User: A leucine on a loop, with a histidine and several arginines nearby, marks this site on bacterial Cys-tRNA(Pro)/Cys-tRNA(Cys) deacylase. The binder is a 66-residue miniprotein.

Target sequence: MKTQAAQLLDKAGIRYEIREFREEDFGAAEAAEKLQIPLEQVFKTLVVRGDRTGIILACVPGSATLNLKALEKVSGNKRVEMAGKEEIHRLTGYLRGGVSPLGGKKTYPVFVDRSALEQPMVSISAGMRGMQLFLAPQDLVRAARATVADIGERTET

Starting binder: NKMTEEDEEMAQTIHNQIKFEIKMDPNFTKKSVEKSFKELLEDVGLEKYEEEVKEEYGEELYSLLR

This is the structural model for those sequences.
Amino acid sequence: MKTQAAQLLDKAGIRYEIREFREEDFGAAEAAEKLQIPLEQVFKTLVVRGDRTGIILACVPGSATLNLKALEKVSGNKRVEMAGKEEIHRLTGYLRGGVSPLGGKKTYPVFVDRSALEQPMVSISAGMRGMQLFLAPQDLVRAARATVADIGERTET
Amino acid sequence: NKMTEEDEEMAQTIHNQIKFEIKMDPNFTKKSVEKSFKELLEDVGLEKYEEEVKEEYGEELYSLLR
Repeated sequence: MKTQAAQLLDKAGIRYEIREFREEDFGAAEAAEKLQIPLEQVFKTLVVRGDRTGIILACVPGSATLNLKALEKVSGNKRVEMAGKEEIHRLTGYLRGGVSPLGGKKTYPVFVDRSALEQPMVSISAGMRGMQLFLAPQDLVRAARATVADIGERTET
Repeated sequence: NKMTEEDEEMAQTIHNQIKFEIKMDPNFTKKSVEKSFKELLEDVGLEKYEEEVKEEYGEELYSLLR
């Protein structure tokens, strides 16, 4: 099966790998463990509602949480909030836990945490739970037309 | 009472997700399919349509089980 995210990369001539696993609990930690890649390389895509922009997508590594205040500043919103779980599919065409920053039914501004550029490769959802795209971070930023910013807040280890 | 076009799109997306889950887990059972239906429908706010969605997609999914 080739997802809309993968088709976007194909049309852009971007190299990537598809990696699949049986997902029992969605989340970056399970993906990192089952795919045997560092948690810092697995990026979760969060659907966020801004009071001035509407919906935006924020990509942060599994080792971090989204810094909402930082996102407000770089996105030009006074307030942002996480989209509700029941509206994720309506907004993106993806299921919760399977949101990709690439493709989808509507185009939204994408922000990628700067830590992505410190990795040789990154993993993002291909648009289904248990299916990941693995590609160079520069190619992710280009394909998503993303703004790179410091939007991740490191969680305790 | 009836599912809207948007509701049907959500159900189709859930159907595709469960097909993928069956592919990835050779031990997936009928109970696993029904659990996934329930959880995914709840996630999108369609739990009241569980029986209708199972009627529409269930037989195909059950036929994919190993």

How do they meet?

Model: The binder's first helix runs past target H89 and L95, that leucine, toward M128 through M131, while its second helix offers D43 to target R96 and R129. Every structure and binding outcome here is computed, with nothing measured in a laboratory.

User: Each round modifies the running best, initially the starting binder. True or false: I14H strengthens binding to the target.

Model: False; predicted binding gets much weaker. Binder I14, in the first helix, only grazes target L95. Histidine rests against it more fully, but binder M10 loses touch with target R90. A polar ring may be a poor neighbor for the greasy leucine.

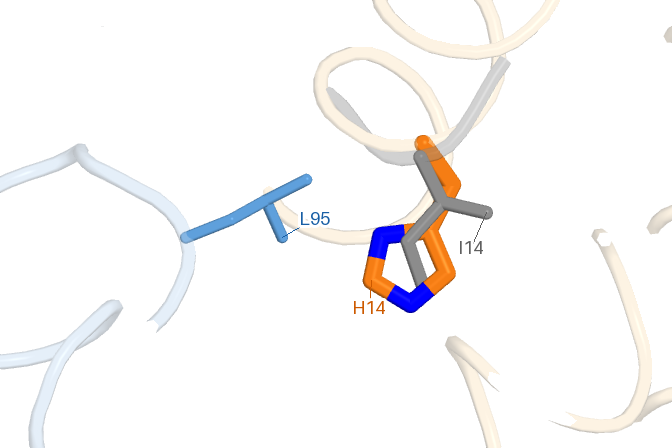
Binder I14H beside target L95, with the old side chain gray, the new one orange and target residues blue. Each close-up shows one of several predicted models, with close polar atoms joined by dashes; the discussion ignores those that don't recur across predictions.

User: Is the M10K variant worth synthesizing if my goal is tighter binding?

Model: Yes, likely worth it: predicted binding improves, and M10K becomes the running best. In the first helix, methionine lies against target H89 and R90, whereas lysine keeps only H89. Binder I14 settles onto target L95, and binder K23 loses its salt bridge to target E20. These shifts do not clearly explain the gain.

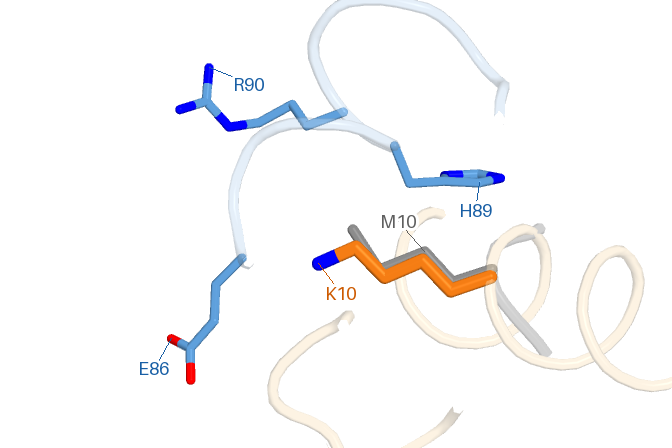
Binder M10K with target E86, H89 and R90.

User: Describe how the Q17L variant binds the target compared with the running best.

Model: It is predicted to bind far more weakly. Binder Q17, in the first helix, nestles against target L95 and R129 and hydrogen-bonds to the R129 backbone. With leucine, no reliable bound arrangement emerges. Its hydrocarbon side chain cannot make that bond, which probably helps position the helix.

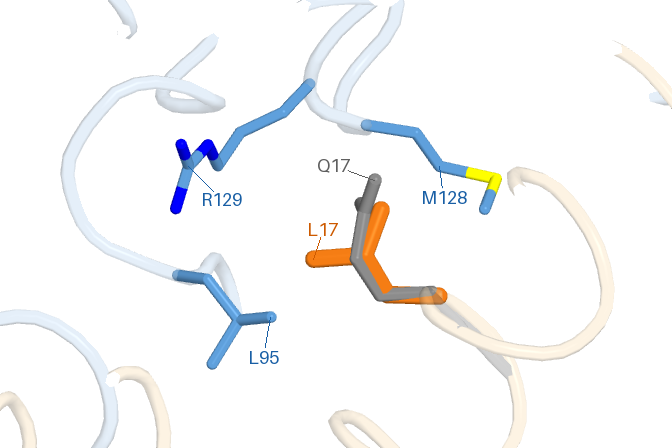
Binder Q17L, overlaid on the earlier design's pose, with target L95, M128 and R129.

User: True or false: T13V with Q17A strengthens binding.

Model: False; modelled binding gets much weaker. Binder T13, a turn before Q17, touches target H89 and L95 and hydrogen-bonds to H89. Valine lacks its hydroxyl, alanine lacks the amide of Q17, and the binder's placement becomes uncertain. Either loss could be responsible.

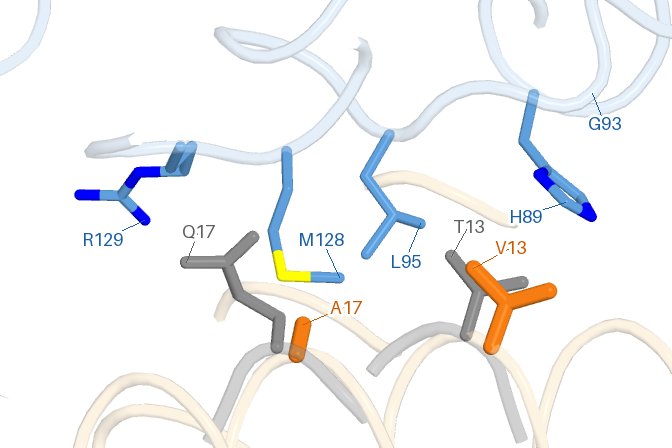
Binder T13V and Q17A with target H89, G93, L95, M128 and R129.

User: Is Q17M with D25N worth synthesizing?

Model: No, it is predicted to bind far worse, with no dependable docking. Methionine approximates glutamine's length but cannot replace its bond to the target R129 backbone. In the binder's loop, asparagine removes the charge that D25 pairs with target R22. The two effects cannot be separated.

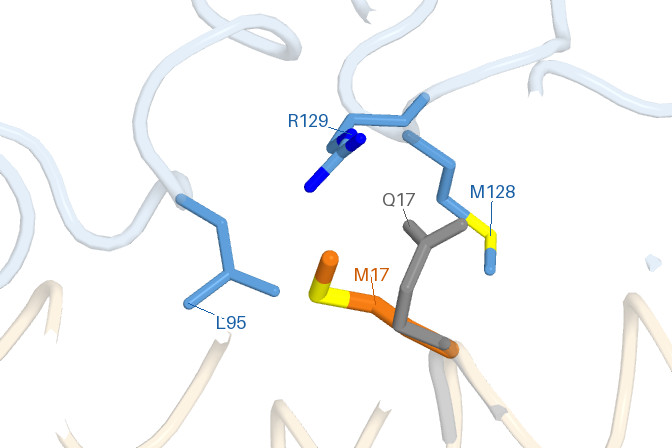
Binder Q17M, superimposed on the earlier design's pose, with target L95, M128 and R129.

User: Describe how K10N with F28Q binds compared with the running best.

Model: Much more weakly, by prediction. Binder N10 adds a hydrogen bond to target H89, but binder T13 loses its hold on that histidine, and binder E6 leaves target R90. Binder F28, in the loop, leans on target R22, which glutamine hardly reaches. New contacts from binder E21, L40 and V44 to target R129, L95 and H89, respectively, do not compensate. Losing the aromatic ring may matter, but neither substitution is tested alone.

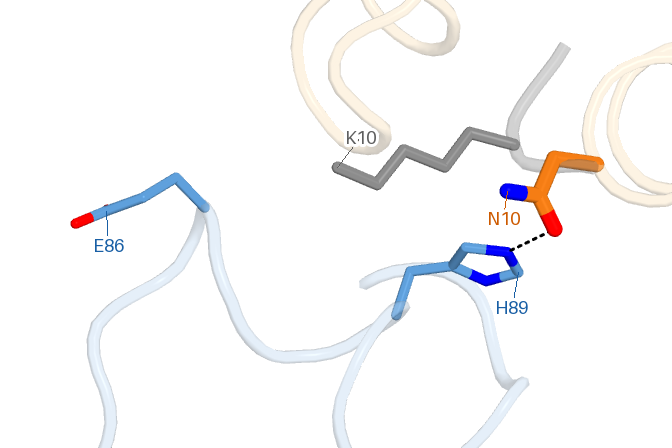
Binder K10N with target E86 and H89.

User: True or false: E9D with K10S strengthens binding.

Model: False; predicted binding is essentially unchanged. Binder E9 brushes target H89 and K105, and the shorter aspartate has no lasting contact. Binder S10 hydrogen-bonds to H89 while binder T13 stops doing so. Elsewhere, gains such as binder L40 on target L95 accompany losses such as binder I14 on that same leucine. The exchanges may roughly cancel.

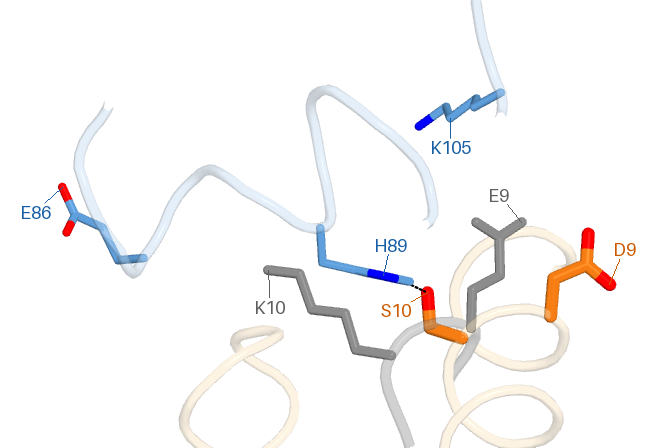
Binder K10S and E9D with target E86, H89 and K105.

User: Is T13S with E47P worth synthesizing?

Model: Probably not; computed binding looks unchanged. Serine keeps the hydrogen bond from binder position 13 to target H89 and still touches H89 and L95, suggesting that threonine's methyl is dispensable. Proline removes binder loop residue E47's negative charge from beside target E86, yet the pair brings no evident benefit.

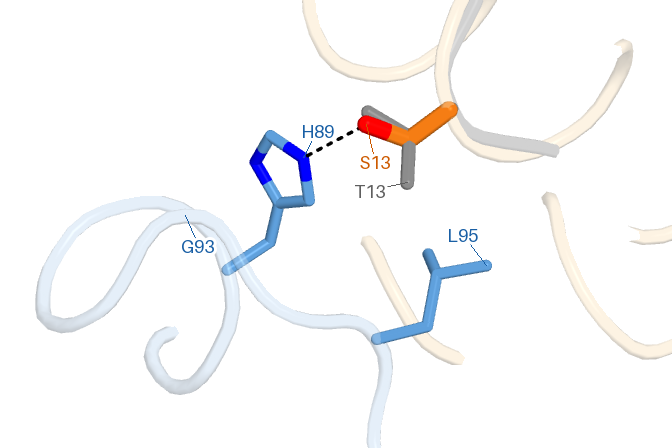
Binder T13S with target H89, G93 and L95.

User: Describe how E21A binds compared with the running best.

Model: It is expected to bind about as well. Binder E21, late in the first helix, only skims target R22, and alanine makes no persistent contact. Opposite charges that scarcely meet apparently contribute little.

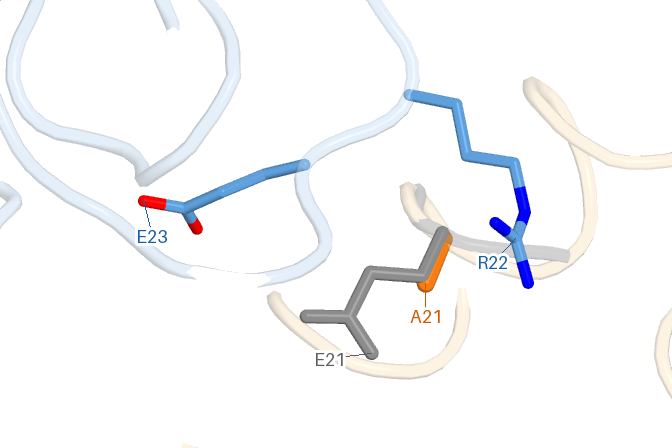
Binder E21A with target R22 and E23.

User: True or false: N16F with E42A strengthens binding.

Model: False; predicted binding weakens sharply, and no trustworthy pose remains. Binder N16, in the first helix, lightly touches target M128, while binder E42, in the second, grazes target K85 and E86. Phenylalanine might crowd the interface, or the lost charge might matter, but such faint contacts do not explain the drop.

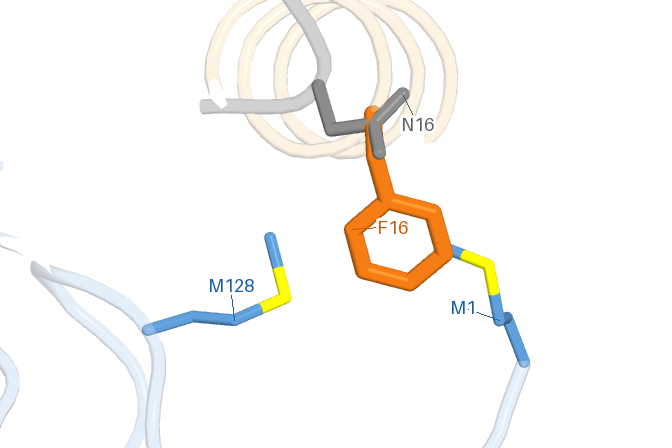
Binder N16F with target M1 and M128.

User: Is S32N worth synthesizing?

Model: Probably not; predicted binding stays about the same. Binder position 32, in the second helix, has no sustained target contact with either small polar side chain, so there is little to gain or lose.

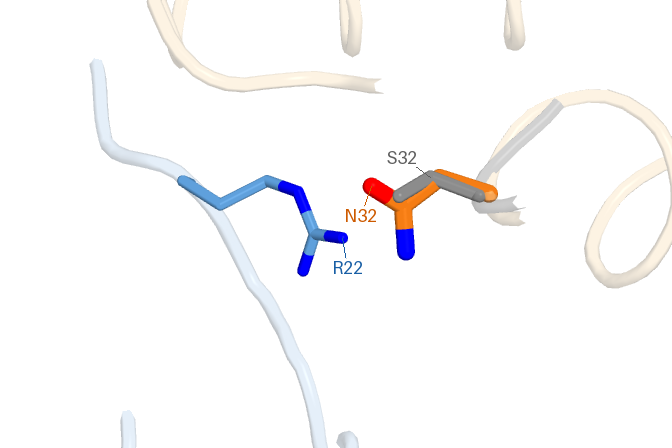
Binder S32N with target R22.

User: Describe how E6N with F20W binds compared with the running best.

Model: It binds far more weakly in the prediction. Binder E6, early in the first helix, rests on target R90, a contact asparagine loses. Further along, binder F20 fits against target E20, M128, G130 and M131. Tryptophan loses G130, and binder M24 slips off target F21. The larger ring may be unable to sit as close to the glycine, although E6N could also be responsible.

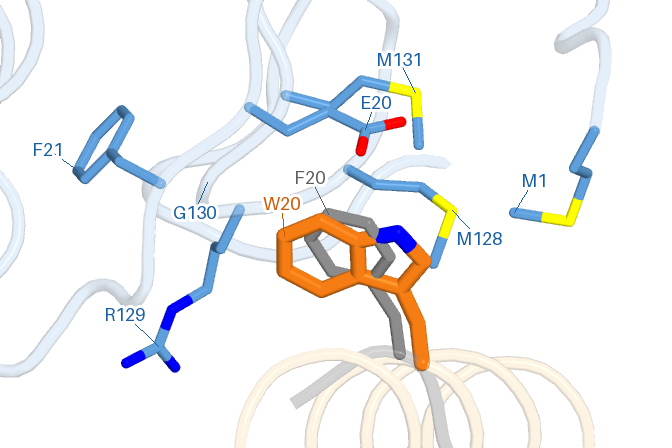
Binder F20W with target M1, E20, F21, M128, R129, G130 and M131.

User: True or false: K10A with S36Q strengthens binding.

Model: True, predicted binding improves, and this pair joins the running best. Binder A10 touches target H89 as lysine does, so that contact needs no long side chain. Binder position 36, in the second helix, has no regular target contact before or after, but nearby binder L40 now meets target L95. Better cover for that leucine may help, though the same contact appears in rounds without a gain. Neither substitution can take sole credit.

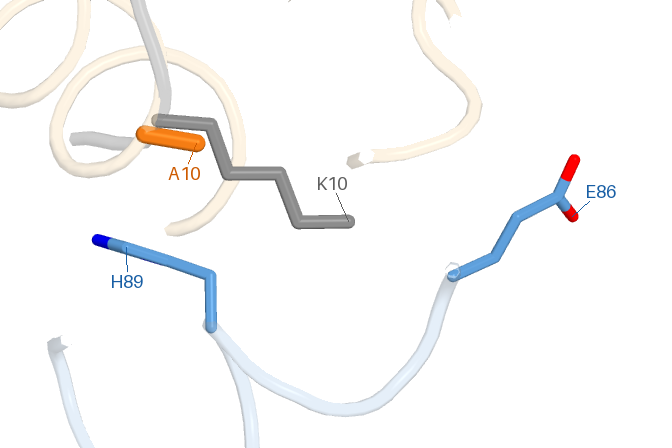
Binder K10A with target E86 and H89.

User: Is Q17V worth synthesizing?

Model: No, it is expected to bind much worse. Valine still touches target L95 but loses both of glutamine's contacts with target R129, the packing and the backbone hydrogen bond. Binder D43 also loses its salt bridge to R129. New bridges from binder E21 to target R129 and binder K23 to target E20 do not make up for it. As with leucine, the missing amide is a likely cause.

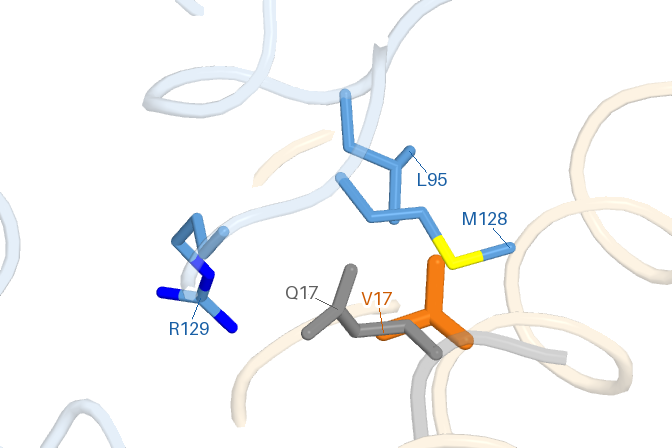
Binder Q17V with target L95, M128 and R129.

User: Describe how T4N with Y49F binds compared with the running best.

Model: It is predicted to bind much as the running best does. Both positions lie in binder loops and make no consistent target contact in either form, which probably explains why swapping a polar group and removing a hydroxyl matter so little.

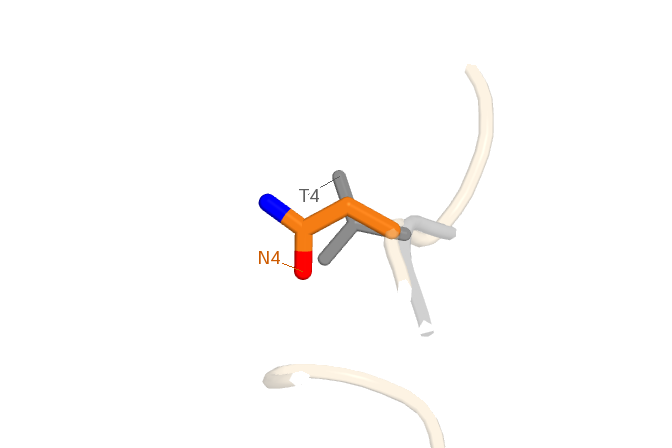
Binder T4N, with no target residue near enough to draw.

User: True or false: Q12F with N16E strengthens binding.

Model: False; computed binding is essentially unchanged. In the binder's first helix, neither glutamine nor phenylalanine at 12 engages the target, and E16 brushes target M128 just as asparagine does. An added aromatic ring seems to offer little without a surface to rest on.

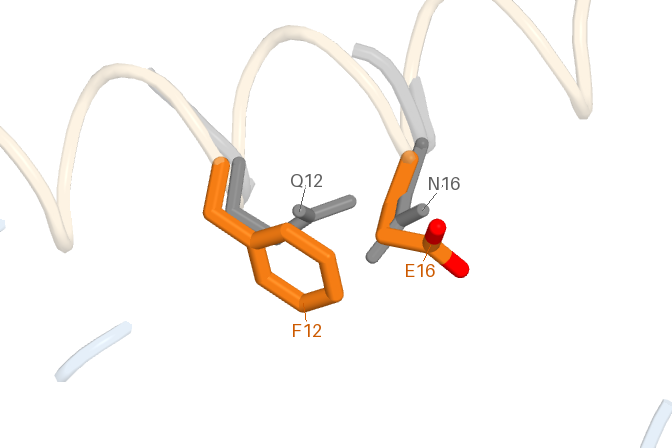
Binder N16E and Q12F, with no target residue near enough to draw.

User: Which design comes out best overall?

Model: The one from round 13, carrying M10A, reached by way of lysine, and S36Q. It is predicted to bind far better than the starting binder, with a confidently modelled interface.

Its sequence: NKMTEEDEEAAQTIHNQIKFEIKMDPNFTKKSVEKQFKELLEDVGLEKYEEEVKEEYGEELYSLLR

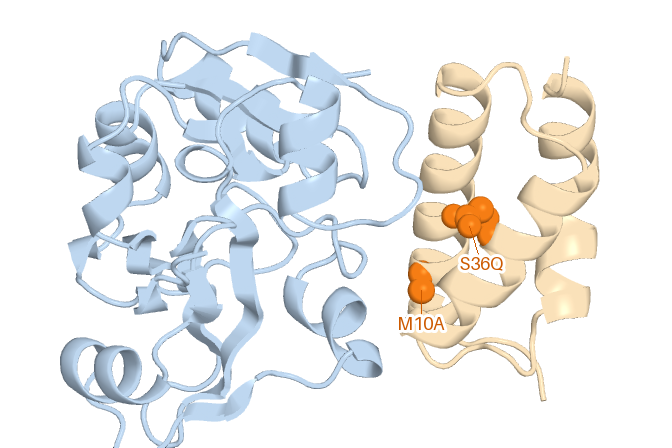
The final complex, with the target pale blue, the binder pale orange and side chains that differ from the start as orange spheres.

User: What does this target want from a binder?

Model: The predictions most clearly favor glutamine at binder position 17, lying against target L95 and bonding to the R129 backbone. Every nonpolar replacement tried, alone or paired, fares far worse. They also favor aliphatic side chains around target L95, supplied by binder I14 and L40, so avoid histidine at 14. Facing target H89, a small hydroxyl side chain suits binder position 13, and alanine suffices at 10.

Binder F20 covers target M128, G130 and M131, and M24 lies along target E20 through R22. Around them, acidic binder residues meet the target's positive charges: E6 and E9 pair with K105, D25 with R22, and D43 with R96 and R129. These are reasonable to keep, though none is tested alone.

The predictions argue for caution with bulky rings at binder positions 16 and 20 and with removing F28, although that evidence comes only from paired substitutions. The changes tried at binder positions 4, 12, 21, 32 and 49, which touch the target faintly or not at all, offer no predicted advantage.